# Substitutions in a minibinder against a YwpF-like protein

The target is a YwpF-like protein from Bacillaceae.

Target sequence: MKTFKLVGLSVIDDERQRQDIPFIDGLIINKEDGQNRWLVEAYLDDEYEPVFASLQQQPEFQLQVTITNPGNDPANMLVAVRSITKMNGHISVLMEGLMIPRRTRLAEIVLEGLVEKGLQGEALLQAFRQQFRQQMEKQQNAKAPREAKR

Starting minibinder sequence: MTIREFLEKVFPRLDSDEAQFELEQFIEQVDDEEISPETYRKALRQLADFSGEILEVFFEVAEEVWEAAQ

Backbone model:
Amino acid sequence: MKTFKLVGLSVIDDERQRQDIPFIDGLIINKEDGQNRWLVEAYLDDEYEPVFASLQQQPEFQLQVTITNPGNDPANMLVAVRSITKMNGHISVLMEGLMIPRRTRLAEIVLEGLVEKGLQGEALLQAFRQQFRQQMEKQQNAKAPREAKR
Amino acid sequence: MTIREFLEKVFPRLDSDEAQFELEQFIEQVDDEEISPETYRKALRQLADFSGEILEVFFEVAEEVWEAAQ
């Protein structure tokens, strides 16, 4: 498991509008459990409890997180609220879900897999074009709502 | 409840020997203060570089502890 500092947090609503969420502290954890699951913990003022209580009623929602450094490009996630814990004026919100790879990172994953299989030259290029397109289509379909936690 | 008592609830839920060893080392060093939001966050910050398994179980125990206090 690898742990990273959360330095930016936004929720994407049904209208694709981003809501920036101020928070005091937070962590991102790669579970490394073979299912590509991630945890996000945010410690925030309890005035934001209604926002996350409403999101908890959804099977999943989009989250945009900035990791480690404020200047890093945000990453997109598809998560569900796992728990909201009240701590006297603050809340700790735990969310669990999948990291949605950016197009560039997805291309690297596909290419690395094909090179590991020993593909070279034109065979590599043709397989890359086909598999990258397939993975882009899967990623677009994975943005549709589905239950992340029952 | 104290921070040490809180961490002793975390320990038996850990699956890996490595996580158990790390938590034992932390428990020996931790200031044994009453649990509060402030002392909870202090302990969590000190554990942030440790195994993510410890952190996940830490959050699970926190749910139970703070829910019981309501």
């Amino acid at each position: 498991m690898k742990t990273f500092k959360l330095v930016g947090l936004s929720v994407i609503d049904d209208e694709r509008q981003r809501q920036d969420i101020p928070f005091i502290d937070g962590l991102i954890i790669n579970k490394e459990d073979g299912q590509n699951r991630w945890l996000v913990e945010a410690y925030l003022d309890d005035e934001y409890e209604p926002v996350f209580a409403s999101l908890q009623q959804q099977p999943e929602f989009q989250l945009q997180v900035t990791i480690t450094n404020p200047g890093n490009d945000p990453a997109n996630m598809l998560v569900a609220v796992r728990s909201i814990t009240k701590m006297n004026g603050h809340i700790s919100v735990l969310m669990e879900g999948l990291m949605i790879p950016r197009r560039t990172r997805l291309a690297e994953i596909v290419l690395e897999g094909l090179v590991e299989k020993g593909l070279q030259g034109e065979a590599l290029l043709q397989a890359f074009r086909q598999q990258f397109r397939q993975q882009m289509e899967k990623q677009q379909n994975a943005k549709a709502p589905r239950e992340a936690k029952r | 409840m104290t921070i040490r008592e809180f961490l002793e609830k975390v320990f038996p839920r850990l699956d890996s020997d490595e996580a158990q060893f790390e938590l034992e080392q932390f428990i020996e060093q931790v200031d044994d203060e009453e649990i509060s939001p402030e002392t909870y966050r202090k302990a969590l910050r000190q554990l942030a570089d440790f195994s993510g398994e410890i952190l996940e179980v830490f959050f699970e125990v926190a749910e139970e502890v703070w829910e019981a206090a309501q």

All structures and binding effects described here are computed, not measured.

The first design carries G52T in binder helix 4, and its predicted binding is stronger than that of the starting sequence. Glycine only grazes target M1, T3 and I29, whereas threonine has a side chain to rest against target K31, which may explain the gain. Elsewhere, binder Q70 gains a hydrogen bond to the backbone of target K86, while binder L55 and E56 lose their packing against target T3 and R82, respectively. This design becomes the reference, the best so far, on which substitutions are made and judged.

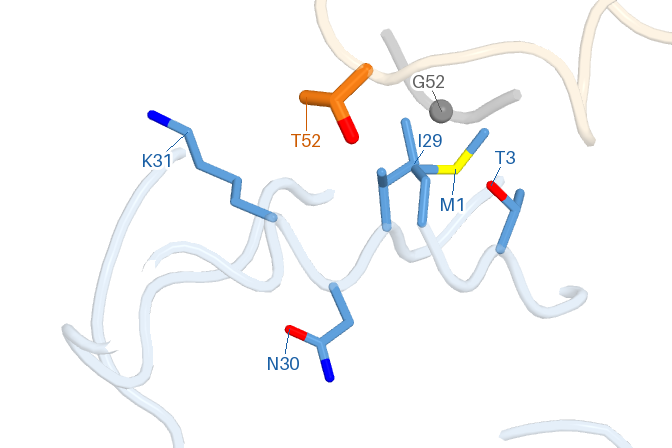
G52T near target M1, T3, I29 and K31, with the old side chain gray, the new one orange and target residues blue. In every panel, a dashed line is a polar contact in that particular model; a bond that most other predictions lack is treated as absent in the text.

L44I, in helix 3, is predicted to be severely damaging. Both side chains lie against target L27, and binder T52 and E56 even add packing on target I29 and R82, so the contacts do not explain the loss. Isoleucine branches closer to the backbone and may fit this helical site less well. The reference keeps L44.

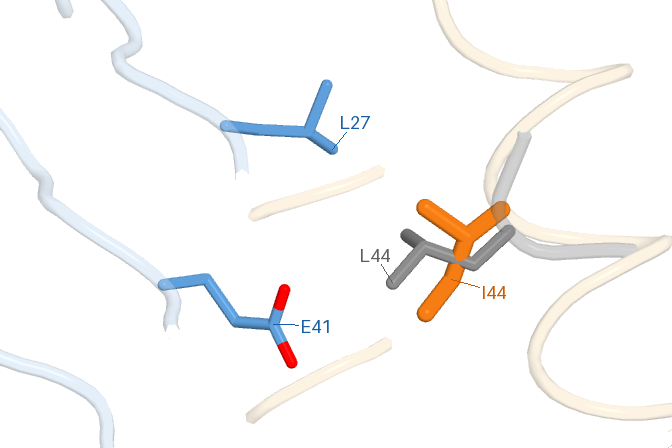
L44I beside target L27 and E41.

With E56L in helix 4 and Q70H at the C-terminus, the binder is predicted to bind more weakly. E56 forms salt bridges with target K31 and R82 and packs against target L39, while the uncharged leucine only brushes K31 and L39. Histidine loses the packing and backbone hydrogen bond that Q70 makes with target K86. Either loss could matter, and neither substitution is kept.

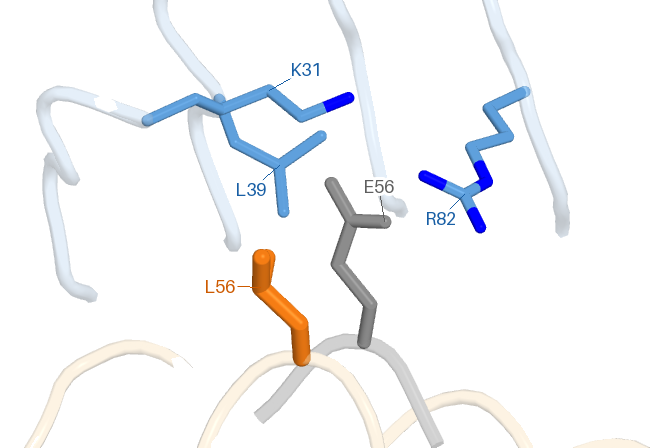
E56L among target K31, L39 and R82.

Combining R45E in helix 3 with F59L in helix 4 is predicted to be strongly deleterious. In the reference, R45 forms a salt bridge with target D25, despite lying near target K5, and F59 covers target I29, E41 and L94. The variant cannot be placed reliably on the target. Glutamate might repel D25, and leucine might leave part of the ring's space empty. Both are discarded.

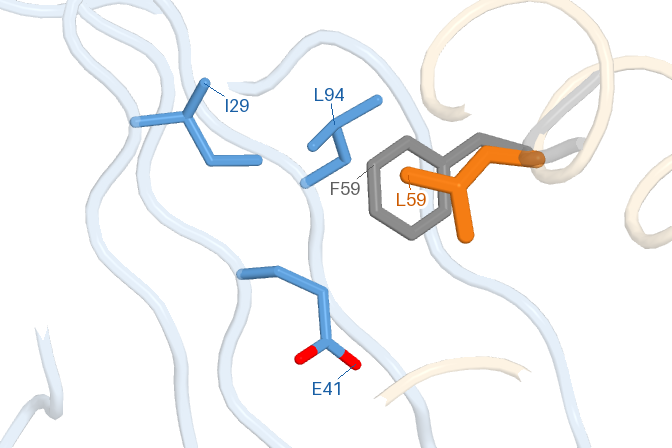
F59L laid onto the reference pose, with target I29, E41 and L94.

E56R together with F59L, both in helix 4, gives much weaker predicted binding. No dependable arrangement of the complex emerges, so the new contacts are unknown. Arginine would bring a positive charge to the spot where glutamate pairs with target K31 and R82, but that likely repulsion cannot be separated from the loss of the aromatic ring. The reference is unchanged.

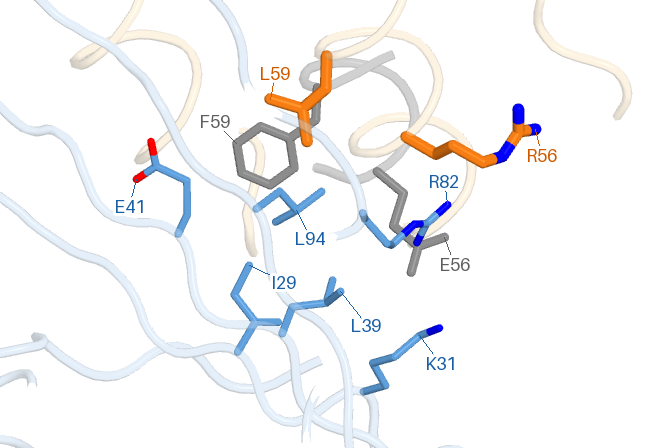
E56R and F59L with target I29, K31, L39, E41, R82 and L94.

The design with L44F and A48V, a turn apart in helix 3, is predicted to bind far more weakly. L44 sits against target L27, and the backbone of A48 hydrogen-bonds to target T3. Both replacements add bulk and could push the helix away from these residues, although the modelled complex is too uncertain to show this. Neither is carried forward.

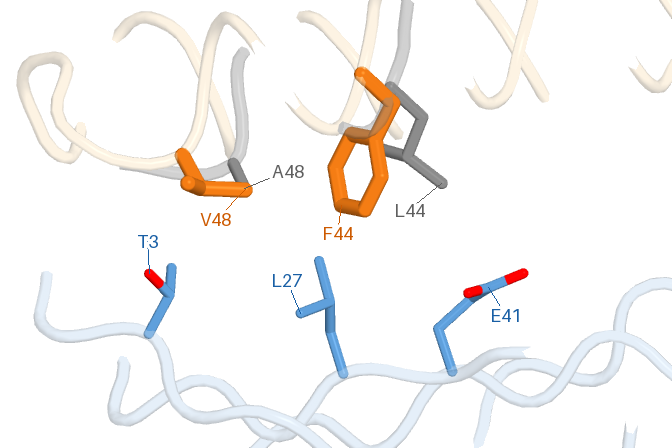
A48V and L44F near target T3, L27 and E41.

R45Y in helix 3 and L55M in helix 4 are together predicted to be deleterious. Tyrosine trades the salt bridge with target D25 for a hydrogen bond, packs against target D25 and L27, and hydrogen-bonds to the backbone of target G26. Methionine touches target I29, as leucine does. Meanwhile, binder R41 and E56 lose their packing on target D25 and L39. The new contacts may not repay the lost charge pair and packing, though methionine could also contribute. R45 and L55 stay.

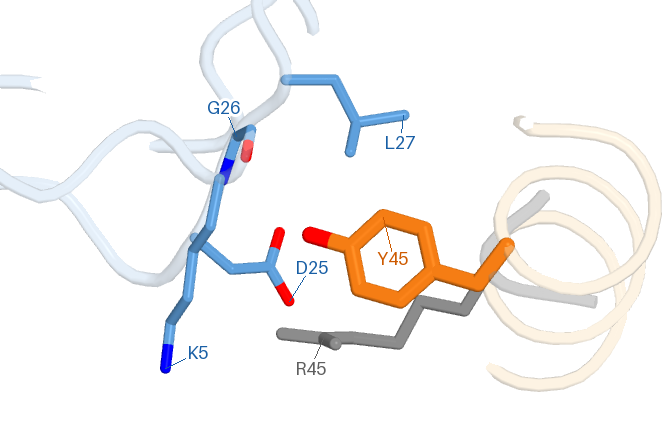
R45Y with target K5, D25, G26 and L27.

For L44D in helix 3 with E63Q in helix 4, predicted binding is much weaker. The reference has L44 against target L27 and E63 against target S83, while the variant has no well-defined position. Putting a short, charged side chain against a hydrophobic leucine is a plausible cost, but the share due to E63Q is unknown. The pair is dropped.

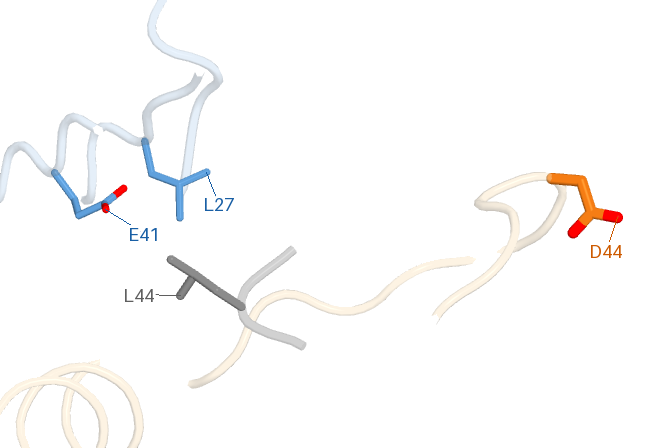
L44D laid onto the reference pose, beside target L27 and E41.

P37V, at the start of helix 3, paired with F59L is predicted to be highly damaging. The binder shifts on the target: valine meets target Y43 where proline meets M87, and L59 retains target L94 but loses I29 and E41. Binder D49 gains hydrogen bonds to target T3, and binder E63 reaches target T85. However, binder A48, T52 and L55 lose their contacts with target T3, K31 and I29. The phenylalanine may help hold the original alignment, but either substitution could cause the shift, and neither is kept.

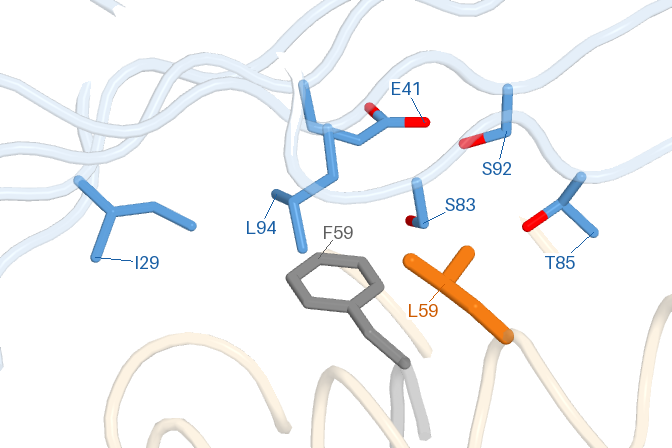
F59L with target I29, E41, S83, T85, S92 and L94.

A binder carrying P37W and F59I is predicted to bind much more weakly than the reference. Its contacts cannot be assigned with confidence. Tryptophan is far larger than the proline beside target M87, and isoleucine lacks the broad ring that spans target I29, E41 and L94. Crowding, lost packing or both may be responsible. P37 and F59 remain.

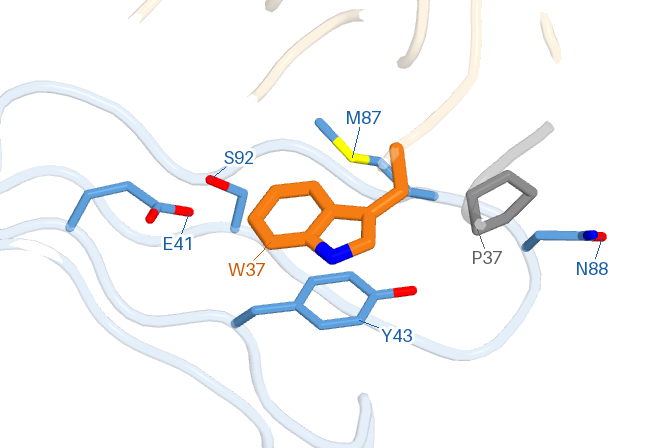
P37W near target Y43, M87 and N88.

R41K, in helix 3, is predicted to be strongly deleterious. Arginine forms salt bridges with target D25 and E41 and lies against target D25 and Y43, whereas the lysine variant finds no reliable placement. Charge alone therefore seems insufficient. The flat guanidinium group of arginine can probably span both acids in a way that a single amine cannot. The reference retains R41.

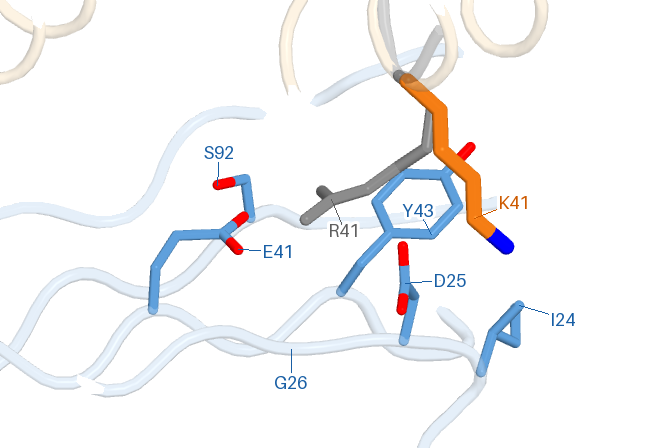
R41K laid onto the reference pose, with target D25, E41 and Y43.

E56Q makes predicted binding weaker. Glutamine preserves the packing against target L39 and hydrogen-bonds to target K31, but the salt bridges to target K31 and R82 are gone. Because the two side chains are so alike in shape, this single substitution suggests that the negative charge itself contributes. E56 is kept.

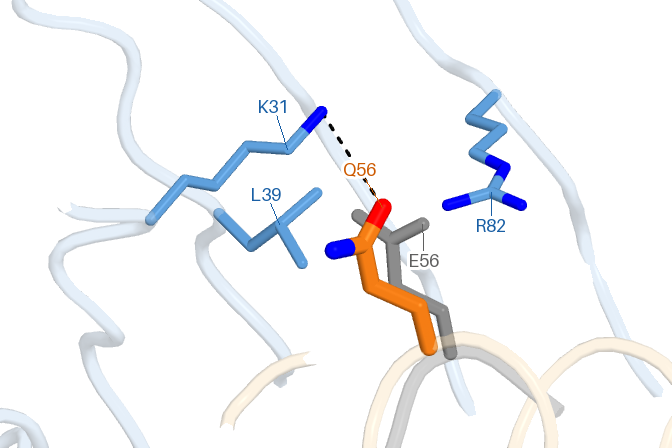
E56Q among target K31, L39 and R82.

With R41V, predicted binding is far weaker. The complex is too uncertain to describe, but valine has neither the charge to pair with target D25 and E41 nor, presumably, the reach to cover target Y43. Together with the lysine result, this points to a preference for arginine, which stays in the reference.

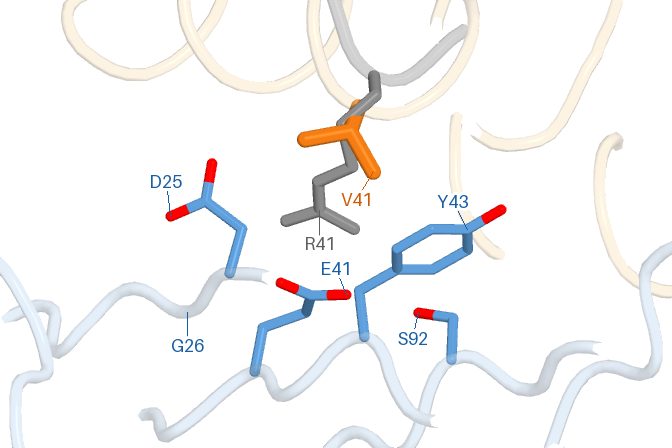
R41V near target D25, E41 and Y43.

L44Y is predicted to be severely damaging. The contact of leucine with target L27 gives way to a complex with no trustworthy geometry. A large ring with a polar hydroxyl may not fit here. Since isoleucine also fares badly, the site appears to select for the shape of leucine, beyond size or hydrophobicity alone. The substitution is discarded.

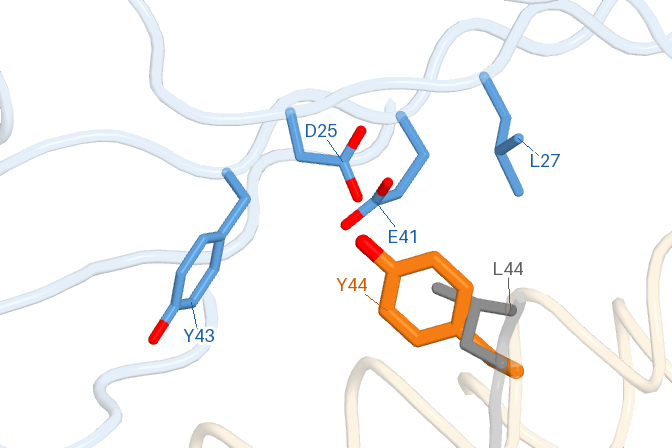
L44Y laid onto the reference pose, with target D25, L27, E41 and Y43.

Q20K in helix 2 and I35L in the loop before helix 3 are together predicted to be beneficial. Neither position makes lasting contact with the target before or after the change, so the contacts offer no explanation. An effect on the binder's own fold or overall charge is possible, and neither substitution can be credited alone. Both join G52T in the new reference.

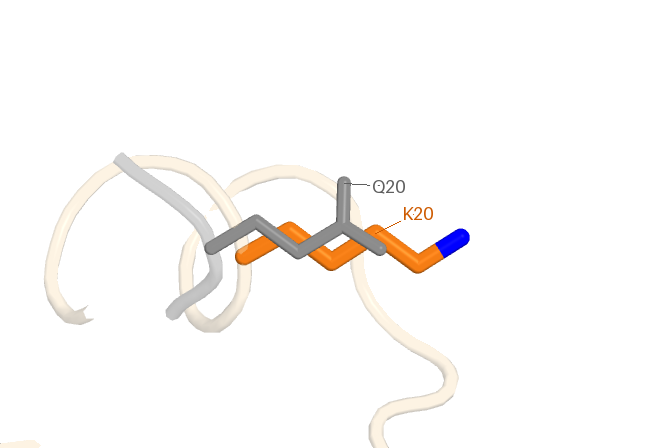
Q20K on the binder, with no target residue close enough to be drawn.

With E24S in helix 2 and T52V in helix 4, the binder is predicted to bind more tightly. Position 24 has no persistent target contact as either residue. Valine keeps the packing of threonine on target K31 and adds target K2, while binder E60 loses its salt bridge with target R82. A methyl in place of a hydroxyl may suit the aliphatic parts of the lysines, although E24S could also contribute. Both substitutions enter the reference.

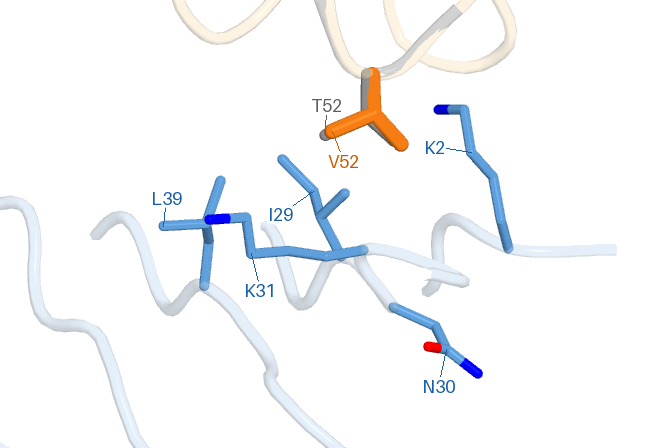
T52V with target K2, I29, N30, K31 and L39.

The best design overall carries Q20K, E24S, I35L and G52V relative to the start. Its predicted binding is much stronger than that of the starting minibinder, and its interface is modelled with confidence.

Final minibinder sequence: MTIREFLEKVFPRLDSDEAKFELSQFIEQVDDEELSPETYRKALRQLADFSVEILEVFFEVAEEVWEAAQ

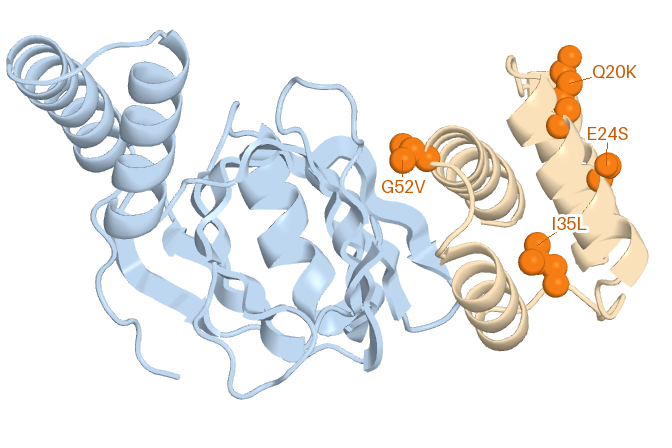
The whole final complex, with the target pale blue, the binder pale orange and side chains that differ from the start as orange spheres.

The predictions favor a binder that lays helices 3 and 4 across the target's strands. On helix 3, they call for arginine at 41 to bridge target D25 and E41, and leucine at 44 against target L27. On helix 4, they favor glutamate at 56 to pair with target K31 and R82, and a small branched side chain at 52, threonine or valine, against target K31. Single substitutions support the importance of each of these positions.

Other preferences are less certain because they rest on paired substitutions. Every design that replaces the ring of F59, which covers target I29, E41 and L94, is predicted to bind far more weakly. The favored design also keeps R45 paired with target D25, a small A48 near target K2, T3 and L27, and L55 on target I29. Binder P37, Y40 and W66 gather around target M87, though the two aromatic residues are untested.

The predictions argue against removing the charge at binder position 56, adding bulk or charge at 44, and assuming that conservative substitutions such as R41K or L44I are safe. Their gains come with the central contacts intact, from designs that fill out position 52 or alter residues away from the interface.